# Fitting a minibinder to a BrnT family toxin

The site on this BrnT family toxin from Erwiniaceae poses a problem of mixed chemistry. Aromatic and aliphatic side chains lie among aspartates, an arginine and exposed backbone groups, so a binder has to cover greasy surface without stranding the polar groups beside it.

The target sequence is: MPLLYLHHGYTYEWDSKKAQHNLDKHKISFELACEVFDDPNILSTRDLSEIYGEERWQHLGEIKGCVVLLVVSTDRNDNIRIISARKALPKEIGRYRQW

The starting design, an 82-residue minibinder, is: QLTAEEAVDRVVRRNVRSPTERALLRNVFRRLRQRNRRRRARGARPPRVSQRLGDYKIVLSPDGEVSLYDAGGSEVEVAAAQ

Predicted structure:
Amino acid sequence: MPLLYLHHGYTYEWDSKKAQHNLDKHKISFELACEVFDDPNILSTRDLSEIYGEERWQHLGEIKGCVVLLVVSTDRNDNIRIISARKALPKEIGRYRQW
Amino acid sequence: QLTAEEAVDRVVRRNVRSPTERALLRNVFRRLRQRNRRRRARGARPPRVSQRLGDYKIVLSPDGEVSLYDAGGSEVEVAAAQ
């Protein structure tokens, strides 16, 4: 059963075990990851790999005014399903800042 | 009373099925309004600008009015900014 999280008018969802794993591994909670969608300069691209029948998105967004994250999501019904979140790598930060 | 952002959210929810695209279109709208506001604060007249997101296009007029167009080129009504 996915956890549902309402943030600024949009519903997000995630697997709670994956969220805990992501927090342990990357030190980024999925609640924090949702804040990338508050960034008006968010850089989002579709993942062209549709092998699993669902479109995936990669989002580069700044949170707290200081940290750029890479968040991977997919659409699930009316929800944005968070798949993973981590700090962006230097090349990814460069792409975000040139956007 | 609805803010311009709430009006955009309602129109986008009615016409855009992807929740991700809904969120991204709201961010494009926010960015265009911020750009217009900064230009006006400096006394400049902002140009008409547009930006595409997938099959959708957002247009910001010099007077601050925002329009949204769908894939078929039909205008989706967006409430005027306050």
């Amino acid at each position: 059963m996915p956890l549902l999280y309402l943030h600024h008018g949009y519903t997000y969802e995630w697997d709670s075990k994956k969220a805990q794993h992501n927090l342990d591994k990357h030190k980024i909670s999925f609640e924090l990851a949702c804040e990338v969608f508050d960034d008006p300069n968010i850089l989002s691209t579709r993942d062209l790999s549709e092998i699993y029948g669902e479109e995936r998105w990669q989002h580069l967004g700044e949170i707290k005014g200081c940290v750029v994250l890479l968040v991977v999501s997919t659409d699930r019904n009316d929800n944005i399903r968070i798949i993973s979140a981590r700090k962006a790598l230097p090349k990814e930060i460069g792409r975000y800042r040139q956007w | 009373q609805l803010t311009a952002e709430e009006a955009v959210d309602r129109v986008v929810r009615r016409n855009v099925r992807s929740p991700t695209e809904r969120a991204l279109l709201r961010n494009v709208f926010r960015r265009l309004r911020q750009r217009n506001r900064r230009r006006r604060a400096r006394g400049a007249r902002p140009p008409r600008v547009s930006q595409r997101l997938g099959d959708y296009k957002i247009v910001l007029s010099p007077d601050g009015e925002v329009s949204l167009y769908d894939a078929g080129g039909s205008e989706v009504e967006v409430a005027a900014a306050q």

All structures and outcomes here are computed predictions, and none has been checked by experiment.

The binder presents mainly its second helix. At one end, its Ser18 and Thr20 hydrogen-bond to target Asp75. The middle passes over target Tyr10, Ile42 and Trp57, and farther along the helix reaches the target loop around Pro40. Each step mutates the best design so far, and its mutations are carried forward only if the modelled interface improves.

## Along the second helix

Step 1 makes A23V, and the modelled interface improves. Binder Ala23 rests against target Tyr10, whereas valine keeps that contact and also reaches target Phe37. The extra methyl groups probably fill space between the aromatic rings. Binder Arg13, on the first helix, also settles against Tyr10. Val23 is carried forward.

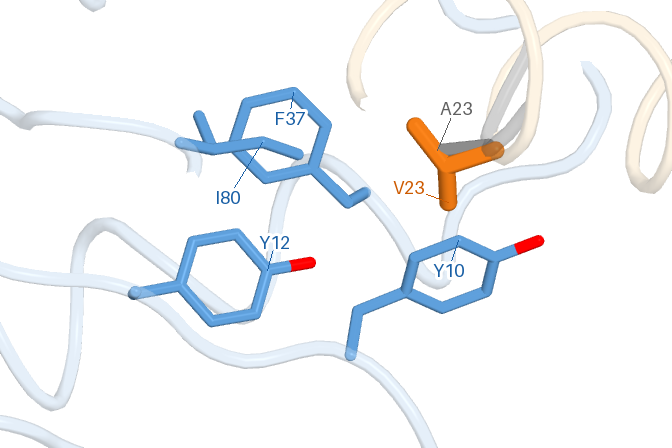
A23V is shown with target Tyr10, Tyr12, Phe37 and Ile80, with the old side chain in gray, the new one in orange and target residues in blue. Here and below, any dashes link polar atoms that lie close in one sampled model; the text counts only contacts that most of the models share.

With R31I in step 2, the modelled interface deteriorates. Binder Arg31 lies against target Pro40 and hydrogen-bonds to its backbone. Isoleucine keeps the nonpolar contact, but its side chain has no donor, which may explain the setback. Elsewhere, the backbone of binder Thr20 loses its bond to target Asp75, and binder Asn27 slips off Pro40.

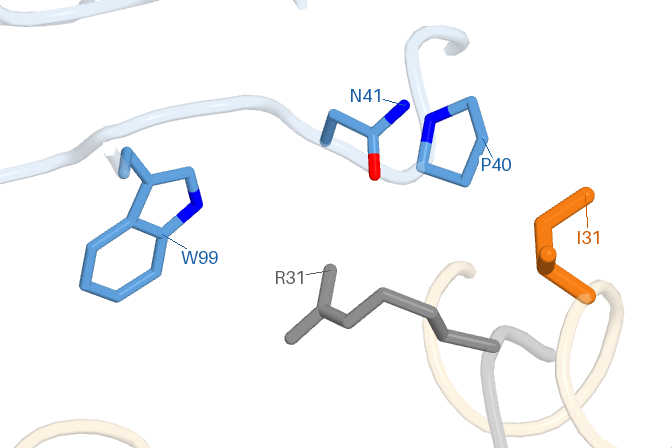
R31I is shown beside target Pro40, Asn41 and Trp99.

Step 3 combines L24F+N27E+G54A, and the modelled interface deteriorates sharply. Beforehand, binder Leu24 touches target Ile42, Ser44 and Trp57, binder Asn27 bonds to the backbone of target Phe37, and the binder's loop residue Gly54 has no steady partner. Afterwards, the binder cannot be placed reliably. A glutamate near target Asp38 and Asp39 could be repelled, but no single mutation can be blamed.

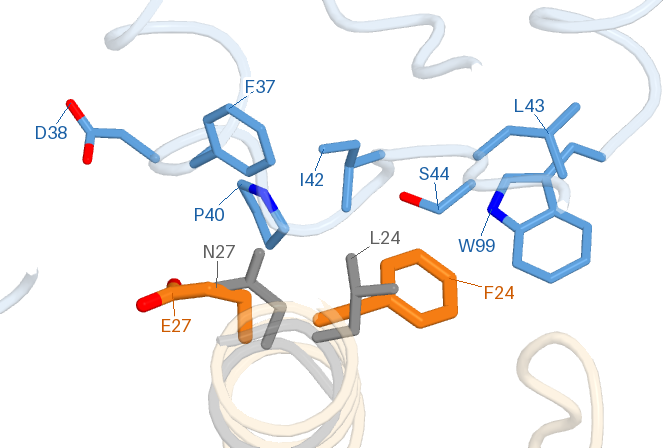
L24F+N27E appears with target residues including Phe37, Asp38, Ile42 and Ser44.

In step 4, E21Y+R22L+R26F+R31V makes the modelled interface deteriorate severely. Binder Glu21 and Arg22 start out in salt bridges with target Arg46 and Asp78, respectively, while binder Arg26 and Arg31 bond to the target backbone at His8 and Pro40. The variant has no dependable placement, plausibly because so many polar links are removed together.

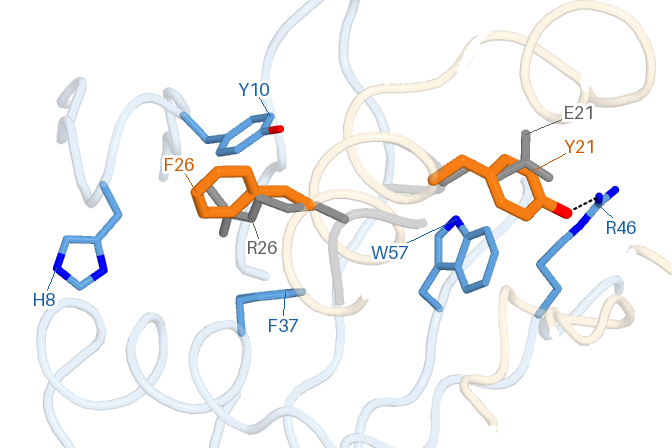
E21Y+R26F is drawn with target His8, Tyr10, Arg46 and Trp57.

Step 5 tries E21F+R22L+L24E+R30E, and the modelled interface deteriorates greatly. The same salt-bridging side chains are removed, and a carboxylate replaces binder Leu24 in largely nonpolar surroundings. Another replaces binder Arg30, which only grazes target Asp38. Any of these could hurt, and the new arrangement is too uncertain to tell them apart.

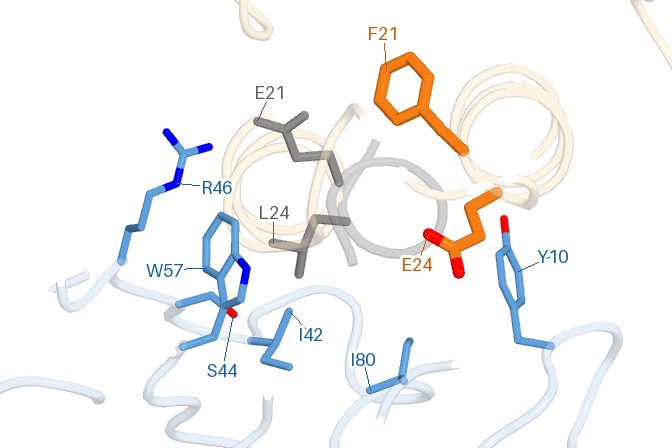
L24E+E21F is laid onto the earlier design's pose, near target Ile42, Ser44, Arg46 and Trp57.

Under P19E+E21D+R22F+L24Y in step 6, the modelled interface deteriorates steeply. Binder Pro19 ordinarily nestles among target Asp75, Asp78, Asn79 and Ile80, so glutamate brings negative charge to an acidic corner. The other mutations shorten the partner of target Arg46, remove that of Asp78 and enlarge the residue facing target Ile42. No trustworthy pose emerges to show which matters most.

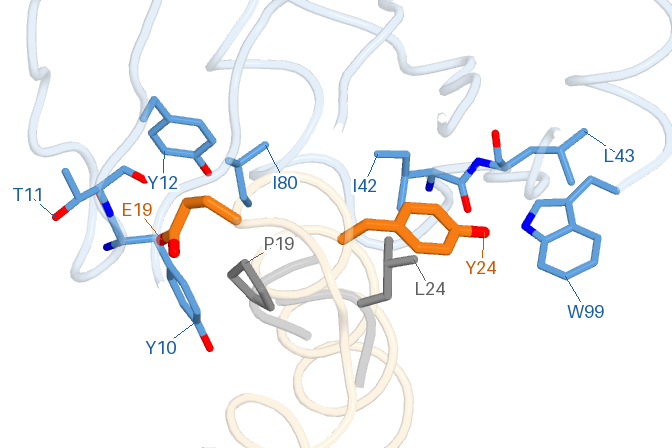
L24Y+P19E is overlaid on the earlier design's pose, with target Tyr10, Ile42, Ile80 and Trp99.

## The central hydrophobic patch

Step 7 makes L24F alone, and the modelled interface deteriorates. Like leucine, phenylalanine touches target Ile42 and Ser44, but it leaves target Trp57 for Leu43 and Trp99. Binder Arg31 also gains contact with target Asn41 and Trp99. The ring seems to fit leucine's space poorly, and the added contacts do not compensate.

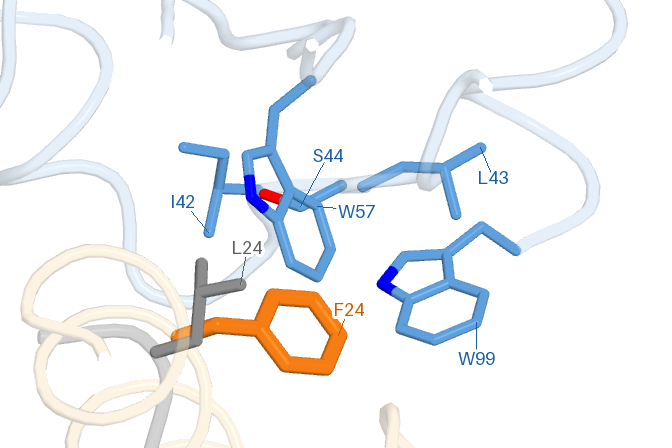
L24F is shown among target Ile42, Leu43, Ser44, Trp57 and Trp99.

V23Q follows in step 8, where the modelled interface deteriorates. Glutamine preserves valine's contacts with target Tyr10 and Phe37 and adds a hydrogen bond to target Tyr12, while binder Arg26 loses its bond to the backbone of target His8. The new bond may not repay the cost of taking an amide out of water.

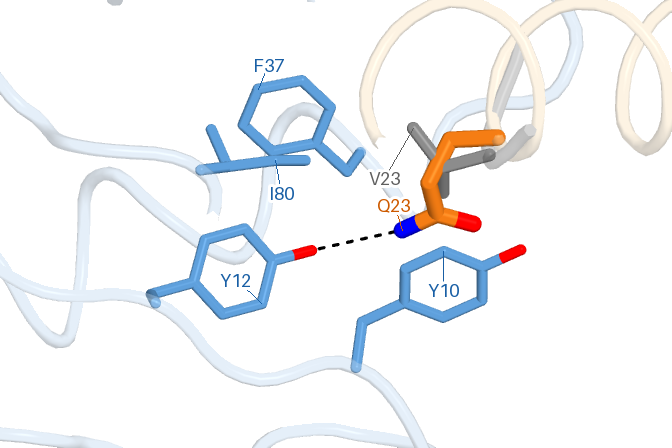
V23Q appears beside target Tyr10, Tyr12, Phe37 and Ile80.

When step 9 introduces L24H, the modelled interface deteriorates. Histidine retains target Ser44 but gives up Ile42 and Trp57. Taken with the phenylalanine result, this suggests that a branched aliphatic side chain spans this patch better than a flat ring.

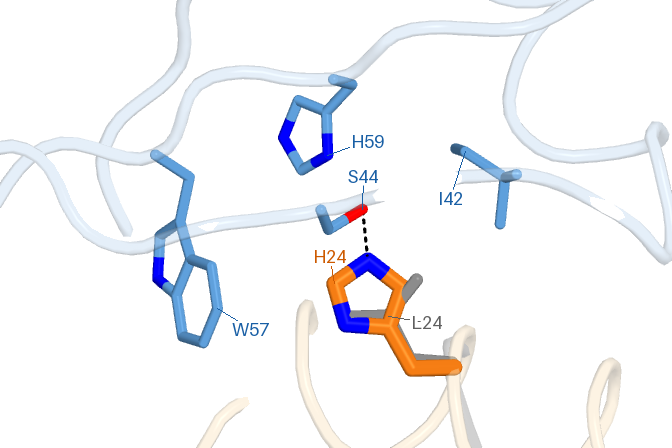
L24H is drawn with target Ile42, Ser44, Trp57 and His59.

## The Pro40 loop and the flanks of the helix

Step 10 brings Q1R+R26L+N27L+K57V, and the modelled interface improves. Binder Leu27 gives up asparagine's bond to the backbone of target Phe37 but lies broadly across Phe37, Asp38, Asp39, Pro40 and Ile42. Binder Leu26 loses the bond to target His8 and only brushes target Tyr10. Binder positions 1 and 57 have no steady target contact before or after. The wider packing at 27 is a plausible cause, though it is not isolated. All four mutations are kept.

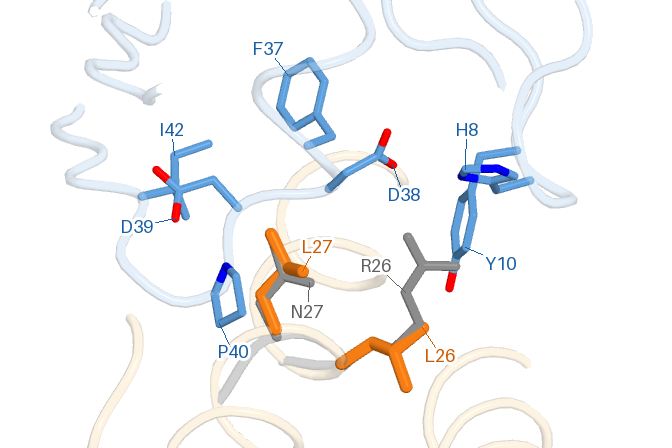
N27L+R26L is shown with target His8, Tyr10, Phe37, Pro40 and Ile42.

After R31Y in step 11, the modelled interface deteriorates drastically. At this stage binder Arg31 bonds to the backbone of target Pro40 and leans on target Trp99. With tyrosine, the binder's position becomes uncertain. Since isoleucine also does worse, arginine's flexible reach or charged tip may matter here.

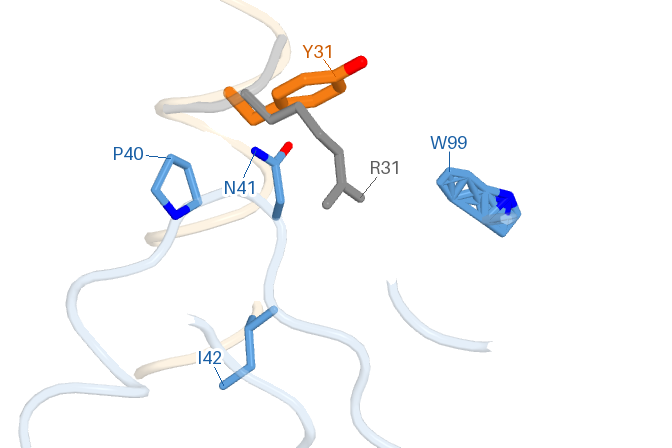
R31Y appears near target Pro40, Asn41, Ile42 and Trp99.

Step 12 applies R13I+S18K+L27W, and the modelled interface deteriorates sharply. Binder Ile13 loses arginine's hold on target Gly9 and Tyr10. Binder Lys18 trades serine's bond to target Asp75 for a salt bridge with target Glu55. Binder Trp27 keeps most of leucine's contacts, but meets target Phe37 through a backbone hydrogen bond. Binder Asp9 and Arg22 also loosen from Tyr10, and binder Glu21 from target Trp57, suggesting a wider disturbance with no single identifiable source.

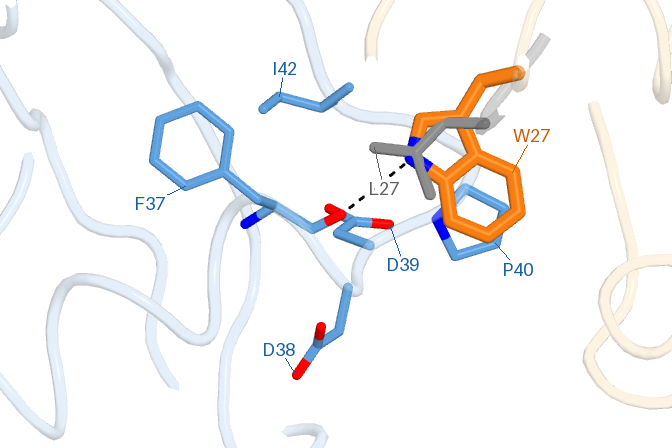
L27W is drawn against target Phe37, Asp38, Asp39, Pro40 and Ile42.

With E21Q in step 13, the modelled interface improves. Binder Glu21 has by now lost its salt bridge to target Arg46, and both it and glutamine rest on target Trp57. After the mutation, binder Asp55 pairs with Arg46 and binder Leu24 reaches target Phe37, although binder Arg22 loses its bridge to target Asp78. Removing an unpaired charge may make it easier for Asp55 to approach. Gln21 is retained.

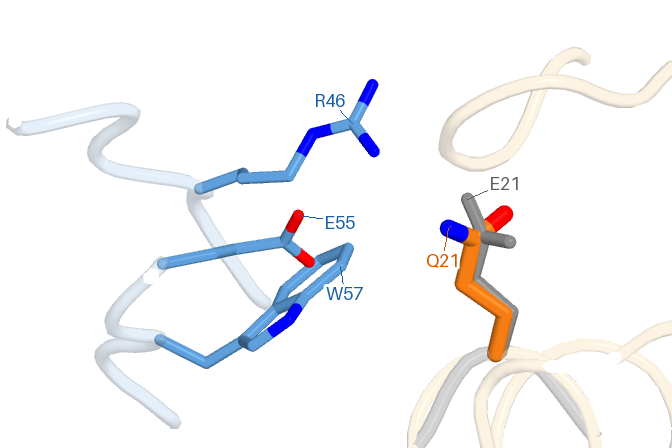
E21Q is shown beside target Arg46, Glu55 and Trp57.

Step 14 tests L27F, and the modelled interface deteriorates greatly. Phenylalanine touches the same target residues as leucine, so the local contacts do not explain the result. Elsewhere, binder Asp9 and Arg22 lose contacts with target Tyr10, and binder Leu24 leaves target Phe37. The bulkier ring may be nudging the helix out of position.

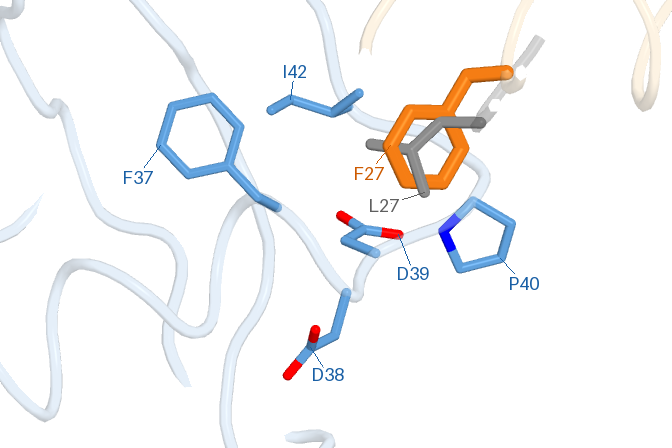
L27F appears with target Phe37, Asp38, Asp39, Pro40 and Ile42.

L27Q, in step 15, leaves the modelled interface essentially unchanged. Glutamine covers the same surface as leucine and bonds to the backbone of target Phe37, while binder Leu24 loses contact with that residue. Size and flexibility thus seem to matter more than strict hydrophobicity at 27. The best design so far keeps leucine.

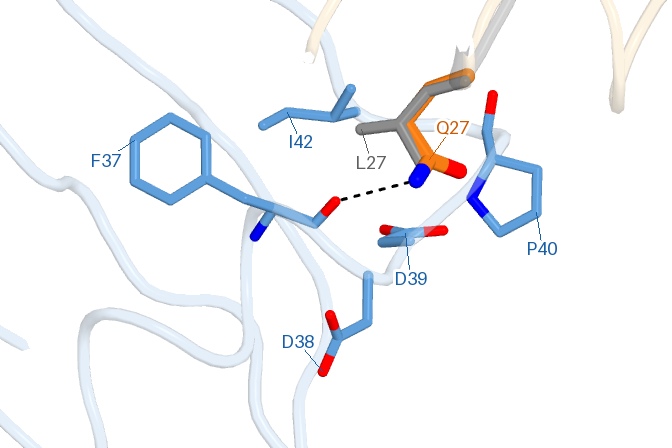
L27Q is shown facing target Phe37, Asp38, Asp39, Pro40 and Ile42.

## The acidic corner around Asp75

Step 16 makes P19E on its own, and the modelled interface deteriorates severely. Proline's snug contact with target Asp75, Asp78, Asn79 and Ile80 gives way to a complex that cannot be modelled reliably. Charge repulsion is a likely contributor, as is the loss of a rigid residue well suited to starting a helix.

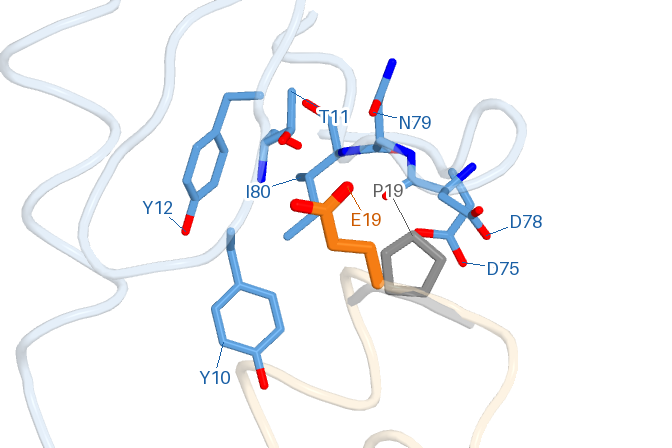
P19E is laid onto the earlier design's pose, near target Asp75, Asp78, Asn79 and Ile80.

In step 17, P19H causes the modelled interface to deteriorate steeply. Histidine touches target Asp78 and bonds to its backbone, but abandons Asp75, Asn79 and Ile80. Binder Leu26 gains contact with target Tyr10 without rescuing the design. Because histidine carries no negative charge, proline's compact shape is the better explanation for both results.

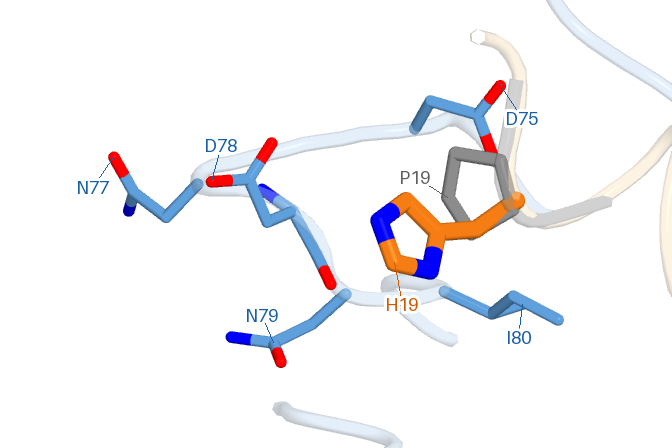
P19H is drawn among target Asp75, Asn77, Asp78, Asn79 and Ile80.

## The edge beside Tyr10

Step 18 introduces L26R+V28A+F29Y, and the modelled interface improves. The restored binder Arg26 only skims target His8 and Tyr10, and binder positions 28 and 29 make no steady target contact in either form. Binder Gln51 gains contact with target Trp99, while binder Asp9, Arg13 and Arg22 lose interactions with Tyr10. These contacts offer no clear explanation, though the binder's own packing may have shifted. All three mutations are carried forward.

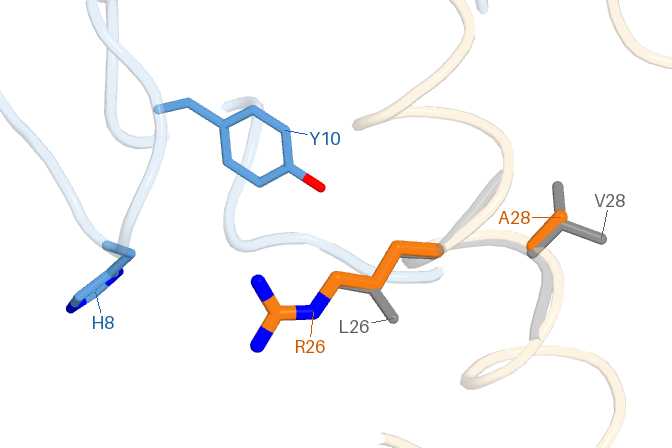
L26R+V28A is shown with target His8 and Tyr10.

With R22F in step 19, the modelled interface deteriorates sharply. Binder Arg22 is only in glancing contact with target Tyr10, and phenylalanine sits more firmly against it. However, binder Arg13 loses its bond to the backbone of target Gly9, and binder Leu27 leaves target Asp38. The local gain may come at the expense of how the whole binder sits.

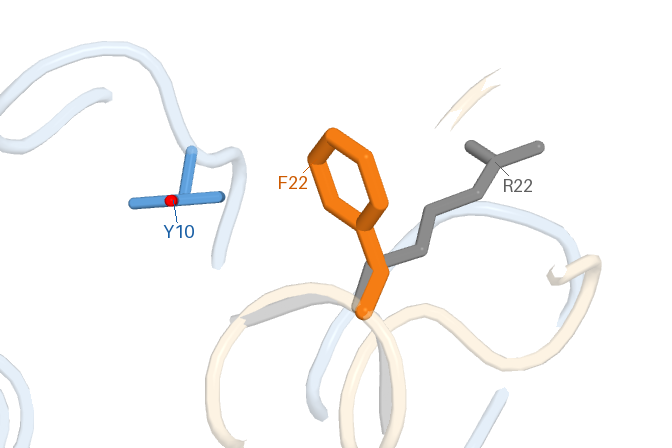
R22F appears beside target Tyr10.

## The whole interface

The overall best design comes from step 18, and its modelled interface is confidently placed and greatly improved over the start. It carries Q1R+E21Q+A23V+N27L+V28A+F29Y+K57V.

Its sequence is: RLTAEEAVDRVVRRNVRSPTQRVLLRLAYRRLRQRNRRRRARGARPPRVSQRLGDYVIVLSPDGEVSLYDAGGSEVEVAAAQ

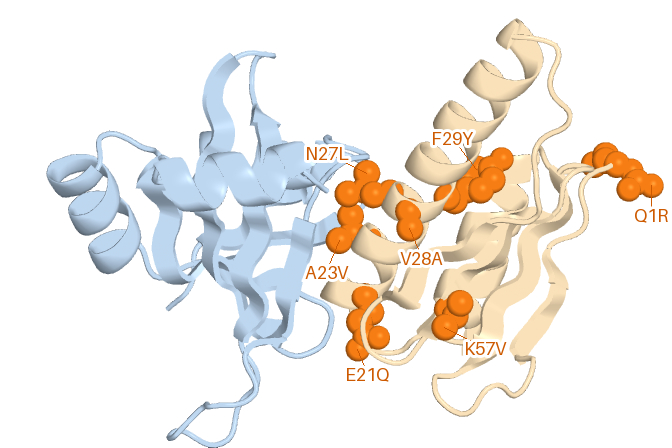
The final complex is shown with the target in pale blue, the binder in pale orange and side chains that differ from the start as orange spheres.

The predictions favor a helix whose interface rests on modestly sized side chains. Binder Pro19 fits the acidic corner, with Ser18 and Thr20 bonding to target Asp75. Binder position 23 suits a small nonpolar residue such as valine against target Tyr10 and Phe37, and position 24 suits leucine between target Ile42 and Trp57. Position 27 takes leucine or glutamine along the target's Pro40 loop.

Around this core, the predictions favor neutral glutamine at binder position 21, with binder Asp55 meeting target Arg46, and arginine kept at 22 and 31. They disfavor replacing Pro19, placing glutamine at 23, removing several polar links at once, and putting aromatic rings at 22, 24, 27 or 31, even where a ring adds contacts of its own.